The target is a cupin domain-containing protein.

Target sequence: MSAGIYVLPPGATDNQSPHKEDEIYYVVRGKSKMRLGREERSISQGDVIFVEKNLEHRFFDIAEELVLLVVFAPAESG

Starting antibody Fv, numbered sequentially along each chain: VH: EVQLVESGGGLVQPGGSLRLSCAASGFDYDYPFVHWVRQAPGKGLEWVASIDTFMDDTYYADSVKGRFTISADTSKNTAYLQMNSLRAEDTAVYYCARPIHRAFGTFKVYWGQGTLVTVSS VL: DIQMTQSPSSLSASVGDRVTITCRASQSISYKLAWYQQKPGKAPKLLIYSASSLASGVPSRFSGSRSGTDFTLTISSLQPEDFATYYCQQYLTASWTFGQGTKVEIK

Structure prediction before any mutation:
């Protein structure tokens, strides 16, 4: 298991790549949209988002600086 | 093994067209970002265009907007750069690059060996 | 557009010298800054990412640092294989921007 903070200011490109680990995001603060595979949703402070391994996803339309707690299980391998 | 191979370069007259290809093999995933970066003889690196095949976004340097079009065929793991209305100042080695972005700012990038485009009368 | 201003454009140094190259971003790019080494006829090679993180296989004599929008690449003890051109690059956005390069030559 590994964890950290992921910060996306307004105007940033979330350019993250697909990965082999399951992950959870907790939205510490901010607002944006999120694409998970073919689905899109709005996210905001307090949301918990599970992303299964290999599922491509992006945060976009970042309205307020997005601060996320990210947890990988198993630990992110790179 | 991971490889990027550019092709399609050559000699062309001003006003002409070329299509460059960047074929990828050996990657674990079909990573969605592809960038084209060029280097004129004796000069520095200049970003040209990028595509994000997941969000369907394209990006162009001002120097090439309206003349160049980036695209990809994900079924062939290949990106393309269509170059129209070529000028002498487009003469360069053209590299493709594929970044891999990991959590917490980790960044890897793979580069092809480049393909030479010469625009000359 | 984010501009990357790199200095010096060239420098001469001897083996064993400490070499410092600087790069300034025209606006905040957070830590999204990479350093590359390029030798003639070759593609660029990544040295440093996230302003200060060493890429895999890169010798520890290379280091990077950040102070606001000012970034520094340091080679602590120059080796013969380090004579090359070095570039900084921002990757905060998909529209990449490179510094103009610094050629490191043998004195």
């Amino acid at each position: 298991m590994s964890a950290g903070i992921y910060v996306l200011p307004p105007g940033a490109t979330d350019n993250q790549s697909p990965h082999k680990e399951d992950e959870i995001y907790y939205v510490v603060r901010g607002k944006s949209k999120m694409r998970l595979g073919r689905e899109e949703r709005s996210i905001s402070q307090g949301d918990v988002i599970f992303v299964e391994k290999n599922l491509e996803h992006r945060f976009f339309d970042i309205a307020e600086e997005l601060v996320l707690l990210v947890v990988f299980a198993p630990a992110e391998s790179g | 093994e991971v490889q990027l191979v550019e092709s399609g370069g050559g000699l062309v007259q001003p006003g002409g067209s070329l299509r460059l290809s960047c074929a990828a093999s050996g990657f674990d995933y079909d990573y969605p970002f592809v960038h084209w970066v060029r280097q004129a003889p004796g000069k520095g690196l200049e970003w040209v265009a990028s595509i994000d095949t997941f969000m369907d976004d394209t990006y162009y340097a001002d120097s090439v907007k309206g003349r160049f079009t980036i695209s990809a065929d994900t079924s062939k793991n290949t990106a393309y750069l269509q170059m129209n209305s070529l000028r002498a100042e487009d003469t360069a080695v053209y590299y493709c690059a594929r970044p891999i972005h990991r959590a917490f700012g980790t960044f890897k990038v793979y580069w092809g060996q480049g393909t030479l485009v010469t625009v000359s009368s | 557009d984010i501009q990357m201003t790199q200095s010096p454009s060239s420098l001469s140094a001897s083996v064993g010298d400490r070499v410092t190259i600087t790069c300034r971003a025209s606006q905040s790019i957070s830590y999204k800054l990479a350093w590359y080494q390029q030798k003639p006829g070759k593609a660029p090679k990544l040295l440093i990412y996230s302003a200060s993180s060493l890429a895999s296989g890169v010798p520890s004599r290379f280091s990077g640092s950040r102070s606001g929008t000012d970034f520094t690449l340091t080679i602590s003890s120059l080796q013969p294989e380090d004579f090359a051109t070095y570039y900084c690059q921002q990757y905060l956005t998909a529209s990449w921007t490179f510094g103009q390069g610094t050629k490191v030559e043998i004195k």

All structures and binding effects here are computed, not measured.

The first candidate combines VH Y29V/D52T/F104N with VL Y91D. VH Tyr29 hydrogen-bonds to the target's His19, Lys20 and Asn54, VH Asp52 pairs with its Arg58, VH Phe104 lies against its Ala3, Gly4 and Phe72, and VL Tyr91 grazes its Asn15. Predicted binding is about the same, so the start remains the working design. The antibody shifts, and new contacts, including a salt bridge from VH Asp56 to target Arg35, may offset the lost ones.

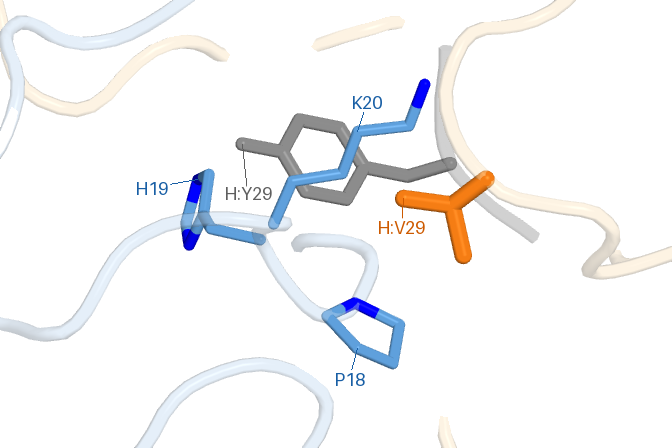
VH Y29V near target Pro18, His19 and Lys20, with the old binder overlaid on the new pose (old side chain gray, new orange, target blue). In every panel, a dashed line is a polar contact in that particular model; the text follows the consensus of the predictions, so the two can differ.

VH D52W replaces the aspartate that forms a salt bridge with target Arg58. The modelled interface deteriorates sharply. No reliable pose emerges, but tryptophan probably adds too much bulk while also removing the charge.

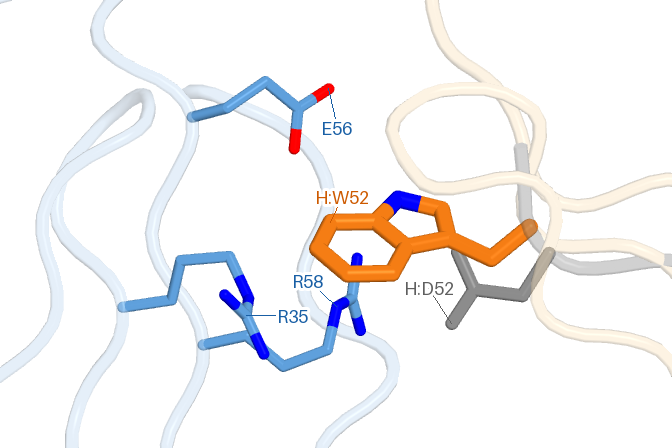
VH D52W with target Arg35, Glu56 and Arg58.

VH M55K changes a methionine resting against target Arg35, Arg58 and Phe60. This candidate is predicted to bind worse. Lysine keeps only Phe60, plausibly because the arginines repel its positive charge.

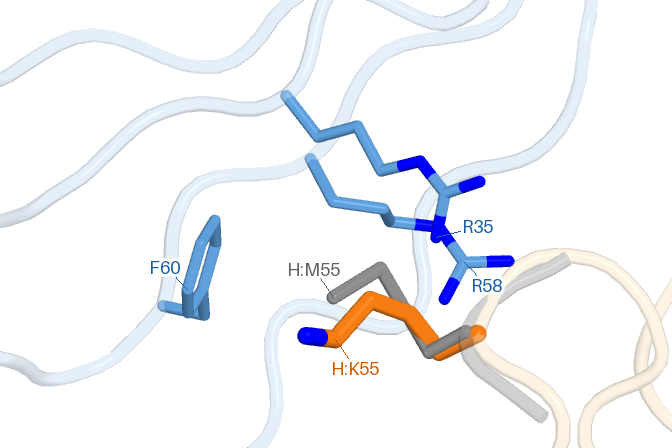
VH M55K with target Arg35, Arg58 and Phe60.

In VH F33W/H101Q, the outgoing phenylalanine touches target Thr13, Asn15 and Arg58, and the histidine engages target Asn15 through Ser17. The modelled interface improves, and both mutations enter the working design. Tryptophan keeps the same partners, glutamine retains the backbone bonds to target Ser17, and VH Thr106 gains a hydrogen bond to target Glu76. The broader ring may pack better, though neither mutation can be credited alone.

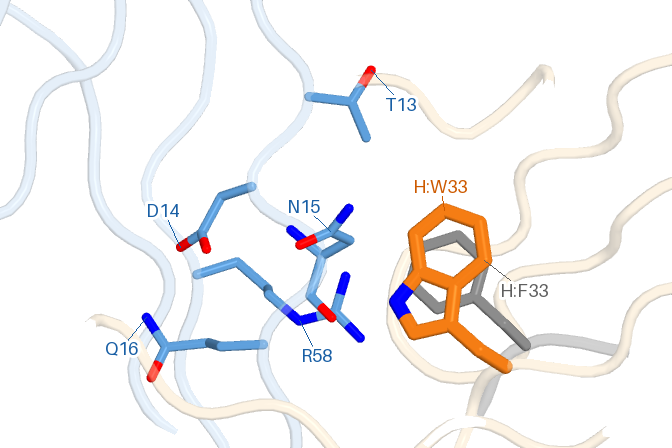
VH F33W with target Thr13 through Gln16 and Arg58.

VH T106H alters the threonine that now bonds to target Glu76 and touches Gly78. It is predicted to stabilize the complex and is kept. Histidine bonds to Glu76 through both backbone and side chain and lies along Glu76, Ser77 and Gly78, probably holding the target's tail more fully.

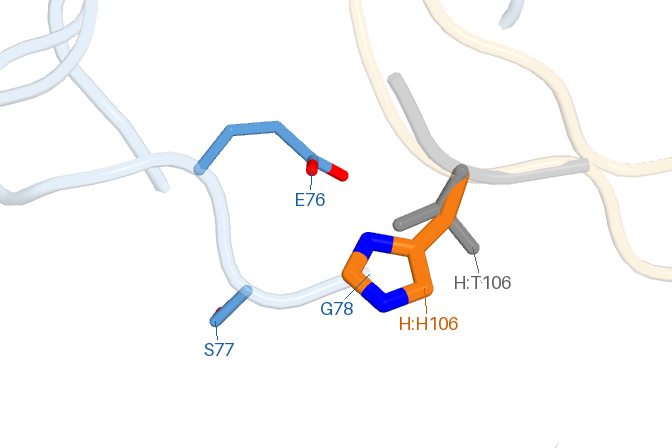
VH T106H with target Glu76, Ser77 and Gly78.

VH G105L adds a side chain where glycine only brushes target Glu76. The modelled interface deteriorates. Leucine reaches target Phe72 and Glu76, but VH His106 loses target Gly78. The loop may need glycine's flexibility more than extra packing.

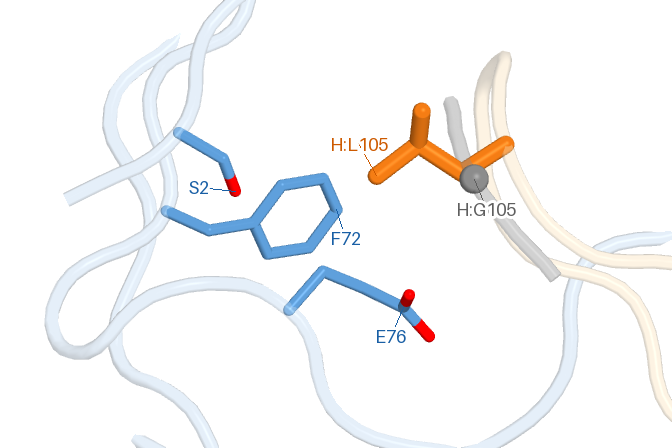
VH G105L with target Ser2, Phe72 and Glu76.

Next comes VH W33S/R102K/A103V/H106Q. On the target, the tryptophan covers Thr13, Asn15 and Arg58, the alanine meets Tyr6, Tyr25 and Val70, and the arginine and histidine hold Glu76 and Gly78. Predicted binding is worse. Valine finds aromatic partners, but serine and glutamine hardly reach the target, and lysine lacks the Glu76 salt bridge. Together, those losses probably outweigh the gains.

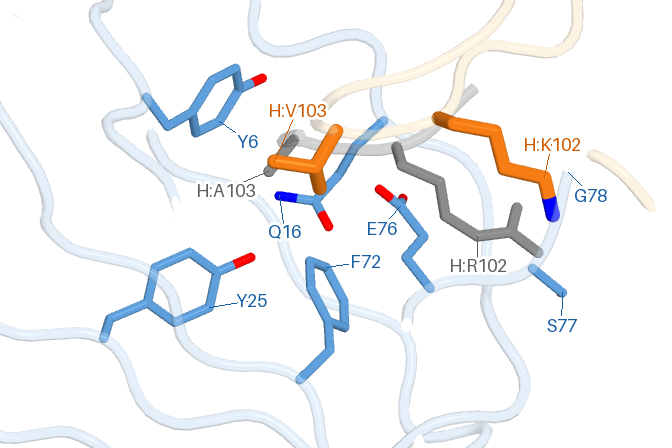
VH R102K/A103V with target Tyr6, Gln16, Tyr25, Phe72 and Glu76.

VH Y31H/F104G replaces a tyrosine lying on target Ser17 and Pro18 and a phenylalanine on target Ala3, Gly4 and Phe72. The pair is predicted to destabilize the complex greatly. Both new residues make only glancing contact, and VH Arg102 loses its salt bridge to target Glu76, suggesting that the disturbance spreads.

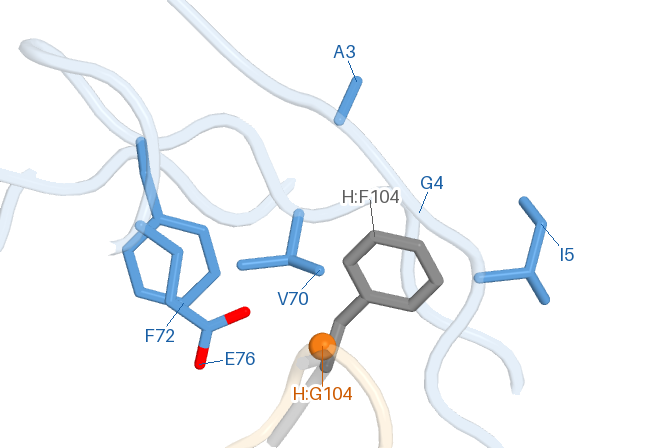
VH F104G with target Ala3, Gly4, Val70, Phe72 and Glu76.

VH Y59S shrinks a tyrosine that just skims target Thr13. The modelled interface deteriorates. Serine makes no lasting contact, but so small a loss hardly explains the result.

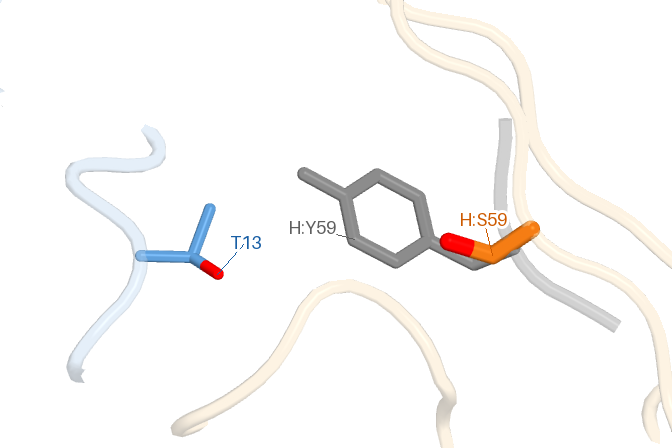
VH Y59S beside target Thr13.

VH Y31R puts arginine in place of the ring on target Ser17 and Pro18. The candidate is predicted to bind worse. Arginine hydrogen-bonds to the Pro18 backbone, while VH Tyr29 loses its bond to target Asn54. A flexible chain may substitute poorly for a ring against proline.

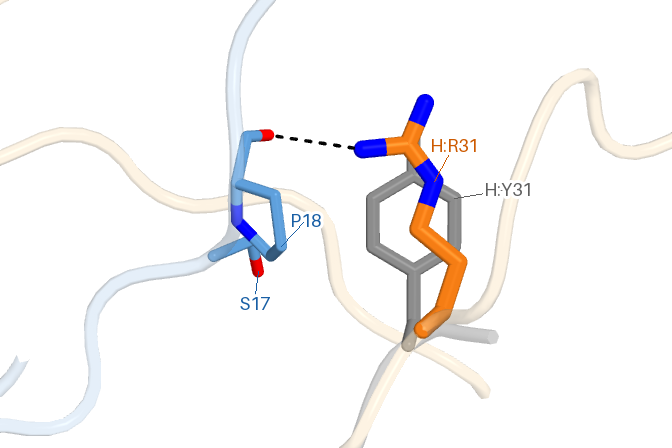
VH Y31R with target Ser17 and Pro18.

Another candidate joins VH P32Y/F54Y/R102Y to VL T93Q. On the target, the proline touches Glu56, the phenylalanine spans Arg35, Gly37 and Glu56 through Arg58, the arginine pairs with Glu76, and the threonine grazes Asn15. The set is predicted to destabilize the complex. VH Tyr54 and Tyr102 add hydrogen bonds, but VH Tyr32 finds no steady partner, the salt bridge goes, and VH Tyr29 loses contacts with target His19 and Asn54, apparently the greater cost.

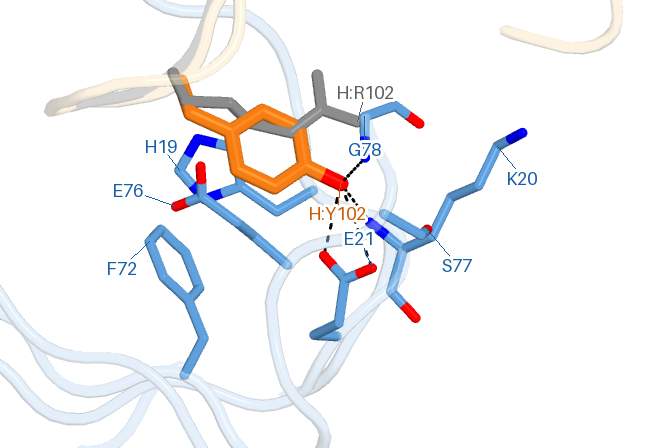
VH R102Y with target His19, Glu21, Phe72, Glu76 and Gly78.

VH D30S/Y31H/P32G/F104G revisits the rings on target Pro18 and Phe72, also replacing an aspartate that brushes target Glu56 and the proline resting on it. The modelled interface improves, making this the working design. VH His31 now sits on target Pro18 and bonds to Glu56, while VH Arg102 pairs with target Glu21. Because VH Y31H/F104G alone fared so poorly, D30S/P32G makes the difference, perhaps by freeing the loop to position the histidine.

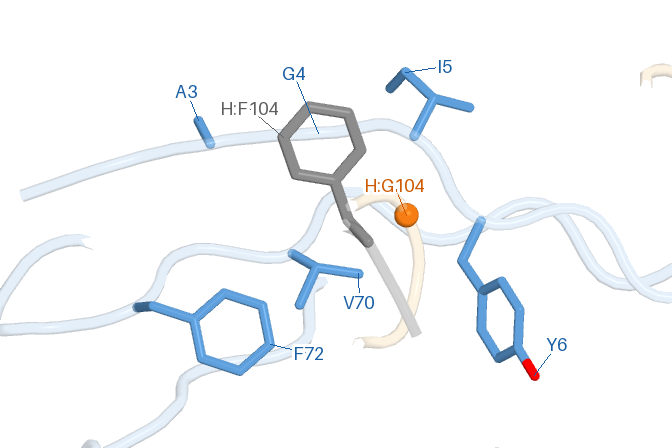
VH F104G with target Ala3 through Tyr6, Val70 and Phe72.

VH A103P changes the alanine facing target Tyr6, Tyr25 and Val70. This candidate is predicted to bind better and is carried forward. Proline nestles against target Tyr6, Gln16, Tyr25 and Phe72. Its compact ring likely suits these aromatic walls and may stiffen the loop.

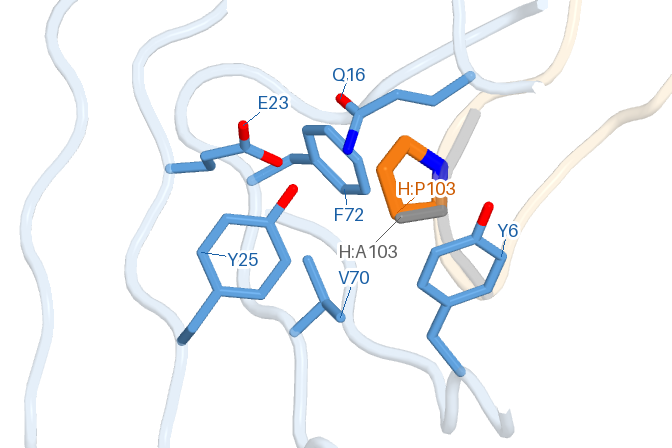
VH A103P with target Tyr6, Gln16, Tyr25, Val70 and Phe72.

VH Y29M/D52L/G105D comes with VL L92M. On the target, the tyrosine bonds to His19, Lys20 and Asn54, the aspartate pairs with Arg58, the glycine skims Glu76, and the leucine meets Pro9, Ala12 and Thr13. Predicted binding is far worse. VL Met92 keeps the backbone bond to target Thr13, but VH Met29 disengages and VH Leu52 offers target Arg58 no charge. These combined polar losses are a likely cause.

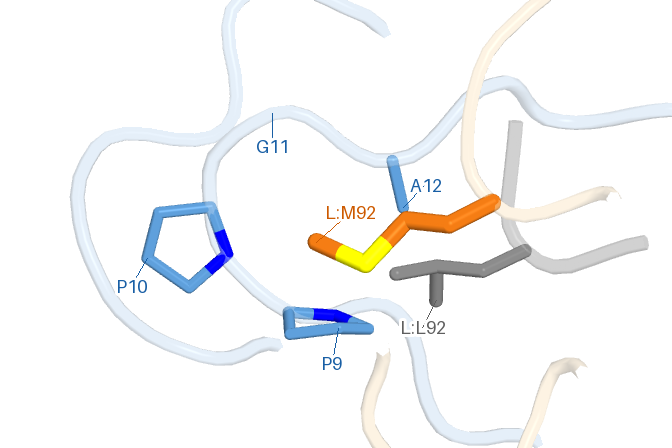
VL L92M with target Pro9, Pro10, Gly11 and Ala12.

VH D52S/F54W changes both the aspartate paired with target Arg58 and the phenylalanine lying against it. The modelled interface deteriorates severely. Serine hydrogen-bonds to Arg58 and VH Asp57 takes over the salt bridge, but tryptophan misses Arg58 and VH Met55 loses target Phe60. The rearranged patch seems to fit less snugly.

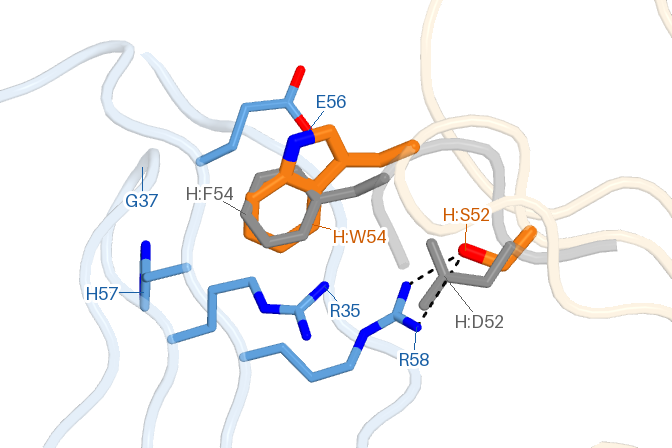
VH D52S/F54W with target Arg35, Gly37 and Glu56 through Arg58.

In VH M55S/Y59Q/Q101H/R102N, the outgoing methionine covers target Arg35, Arg58 and Phe60, the tyrosine grazes Thr13, the glutamine follows Asn15 through Ser17, and the arginine links Glu21, His19 and Phe72 to the target's tail. The mutations are predicted to destabilize the complex strongly. Histidine preserves the Ser17 bonds, so the likelier culprits are serine's lost packing and asparagine's reach, which extends only to Glu76.

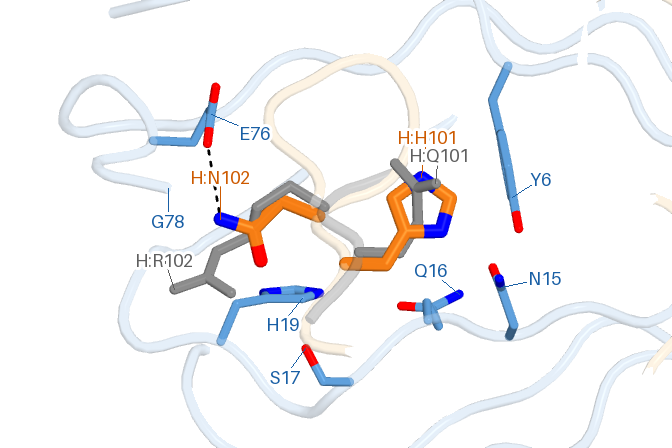
VH Q101H/R102N with target Tyr6, Asn15 through Ser17, His19 and Glu76.

VH Y59L puts leucine where tyrosine lightly touches target Thr13. The candidate is predicted to bind worse. Leucine has no steady partner, and VH Tyr29 loses its bonds to target His19 and Lys20. As with serine here, local contacts explain little; the ring may support the antibody's own shape.

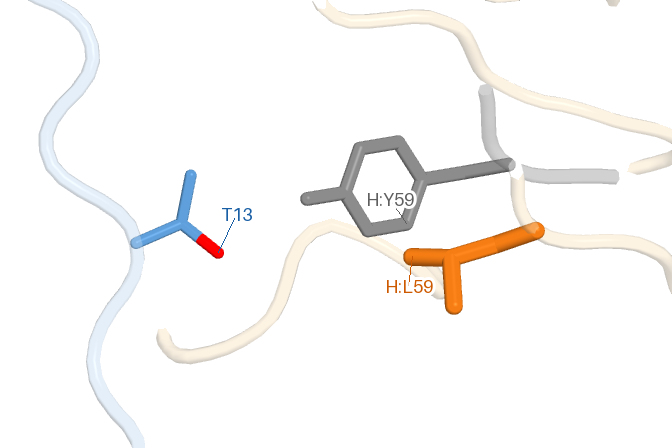
VH Y59L beside target Thr13.

The best design overall carries VH D30S/Y31H/P32G/F33W/H101Q/A103P/F104G/T106H with VL unchanged. It has a confidently modelled interface and is predicted to bind far better than the start.

Final sequence: VH: EVQLVESGGGLVQPGGSLRLSCAASGFDYSHGWVHWVRQAPGKGLEWVASIDTFMDDTYYADSVKGRFTISADTSKNTAYLQMNSLRAEDTAVYYCARPIQRPGGHFKVYWGQGTLVTVSS VL: DIQMTQSPSSLSASVGDRVTITCRASQSISYKLAWYQQKPGKAPKLLIYSASSLASGVPSRFSGSRSGTDFTLTISSLQPEDFATYYCQQYLTASWTFGQGTKVEIK

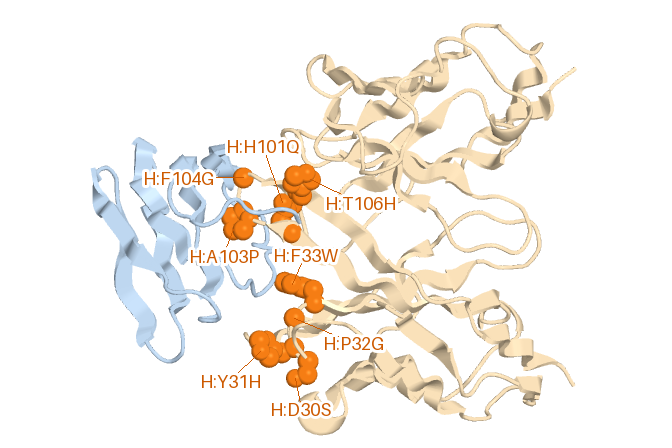
The final complex, with the target pale blue, the binder pale orange and mutated side chains as orange spheres.

Around target Arg35, Arg58 and Phe60, the predictions favor an acid flanked by nonpolar packing: VH Asp52, Phe54 and Met55. Along the target loop from Thr13 to Lys20, they favor rings that can also hydrogen-bond, namely VH Tyr29, Trp33 and His31, the histidine accompanied by VH Ser30 and Gly32. Backbone bonds from VH Gln101 and VL Leu92 secure the same loop.

The target's aromatic patch is best served in the models by compact VH Pro103, followed by glycines. Its acidic Glu21 and its Glu76 tail suit the long, positive VH Arg102 and the hydrogen-bonding ring of VH His106. The predictions argue against great bulk at VH 52, a positive charge at VH 31 or 55, and replacing VH Tyr59 or Gly105. They also favor judging loop mutations together, since neighbors can reverse an outcome.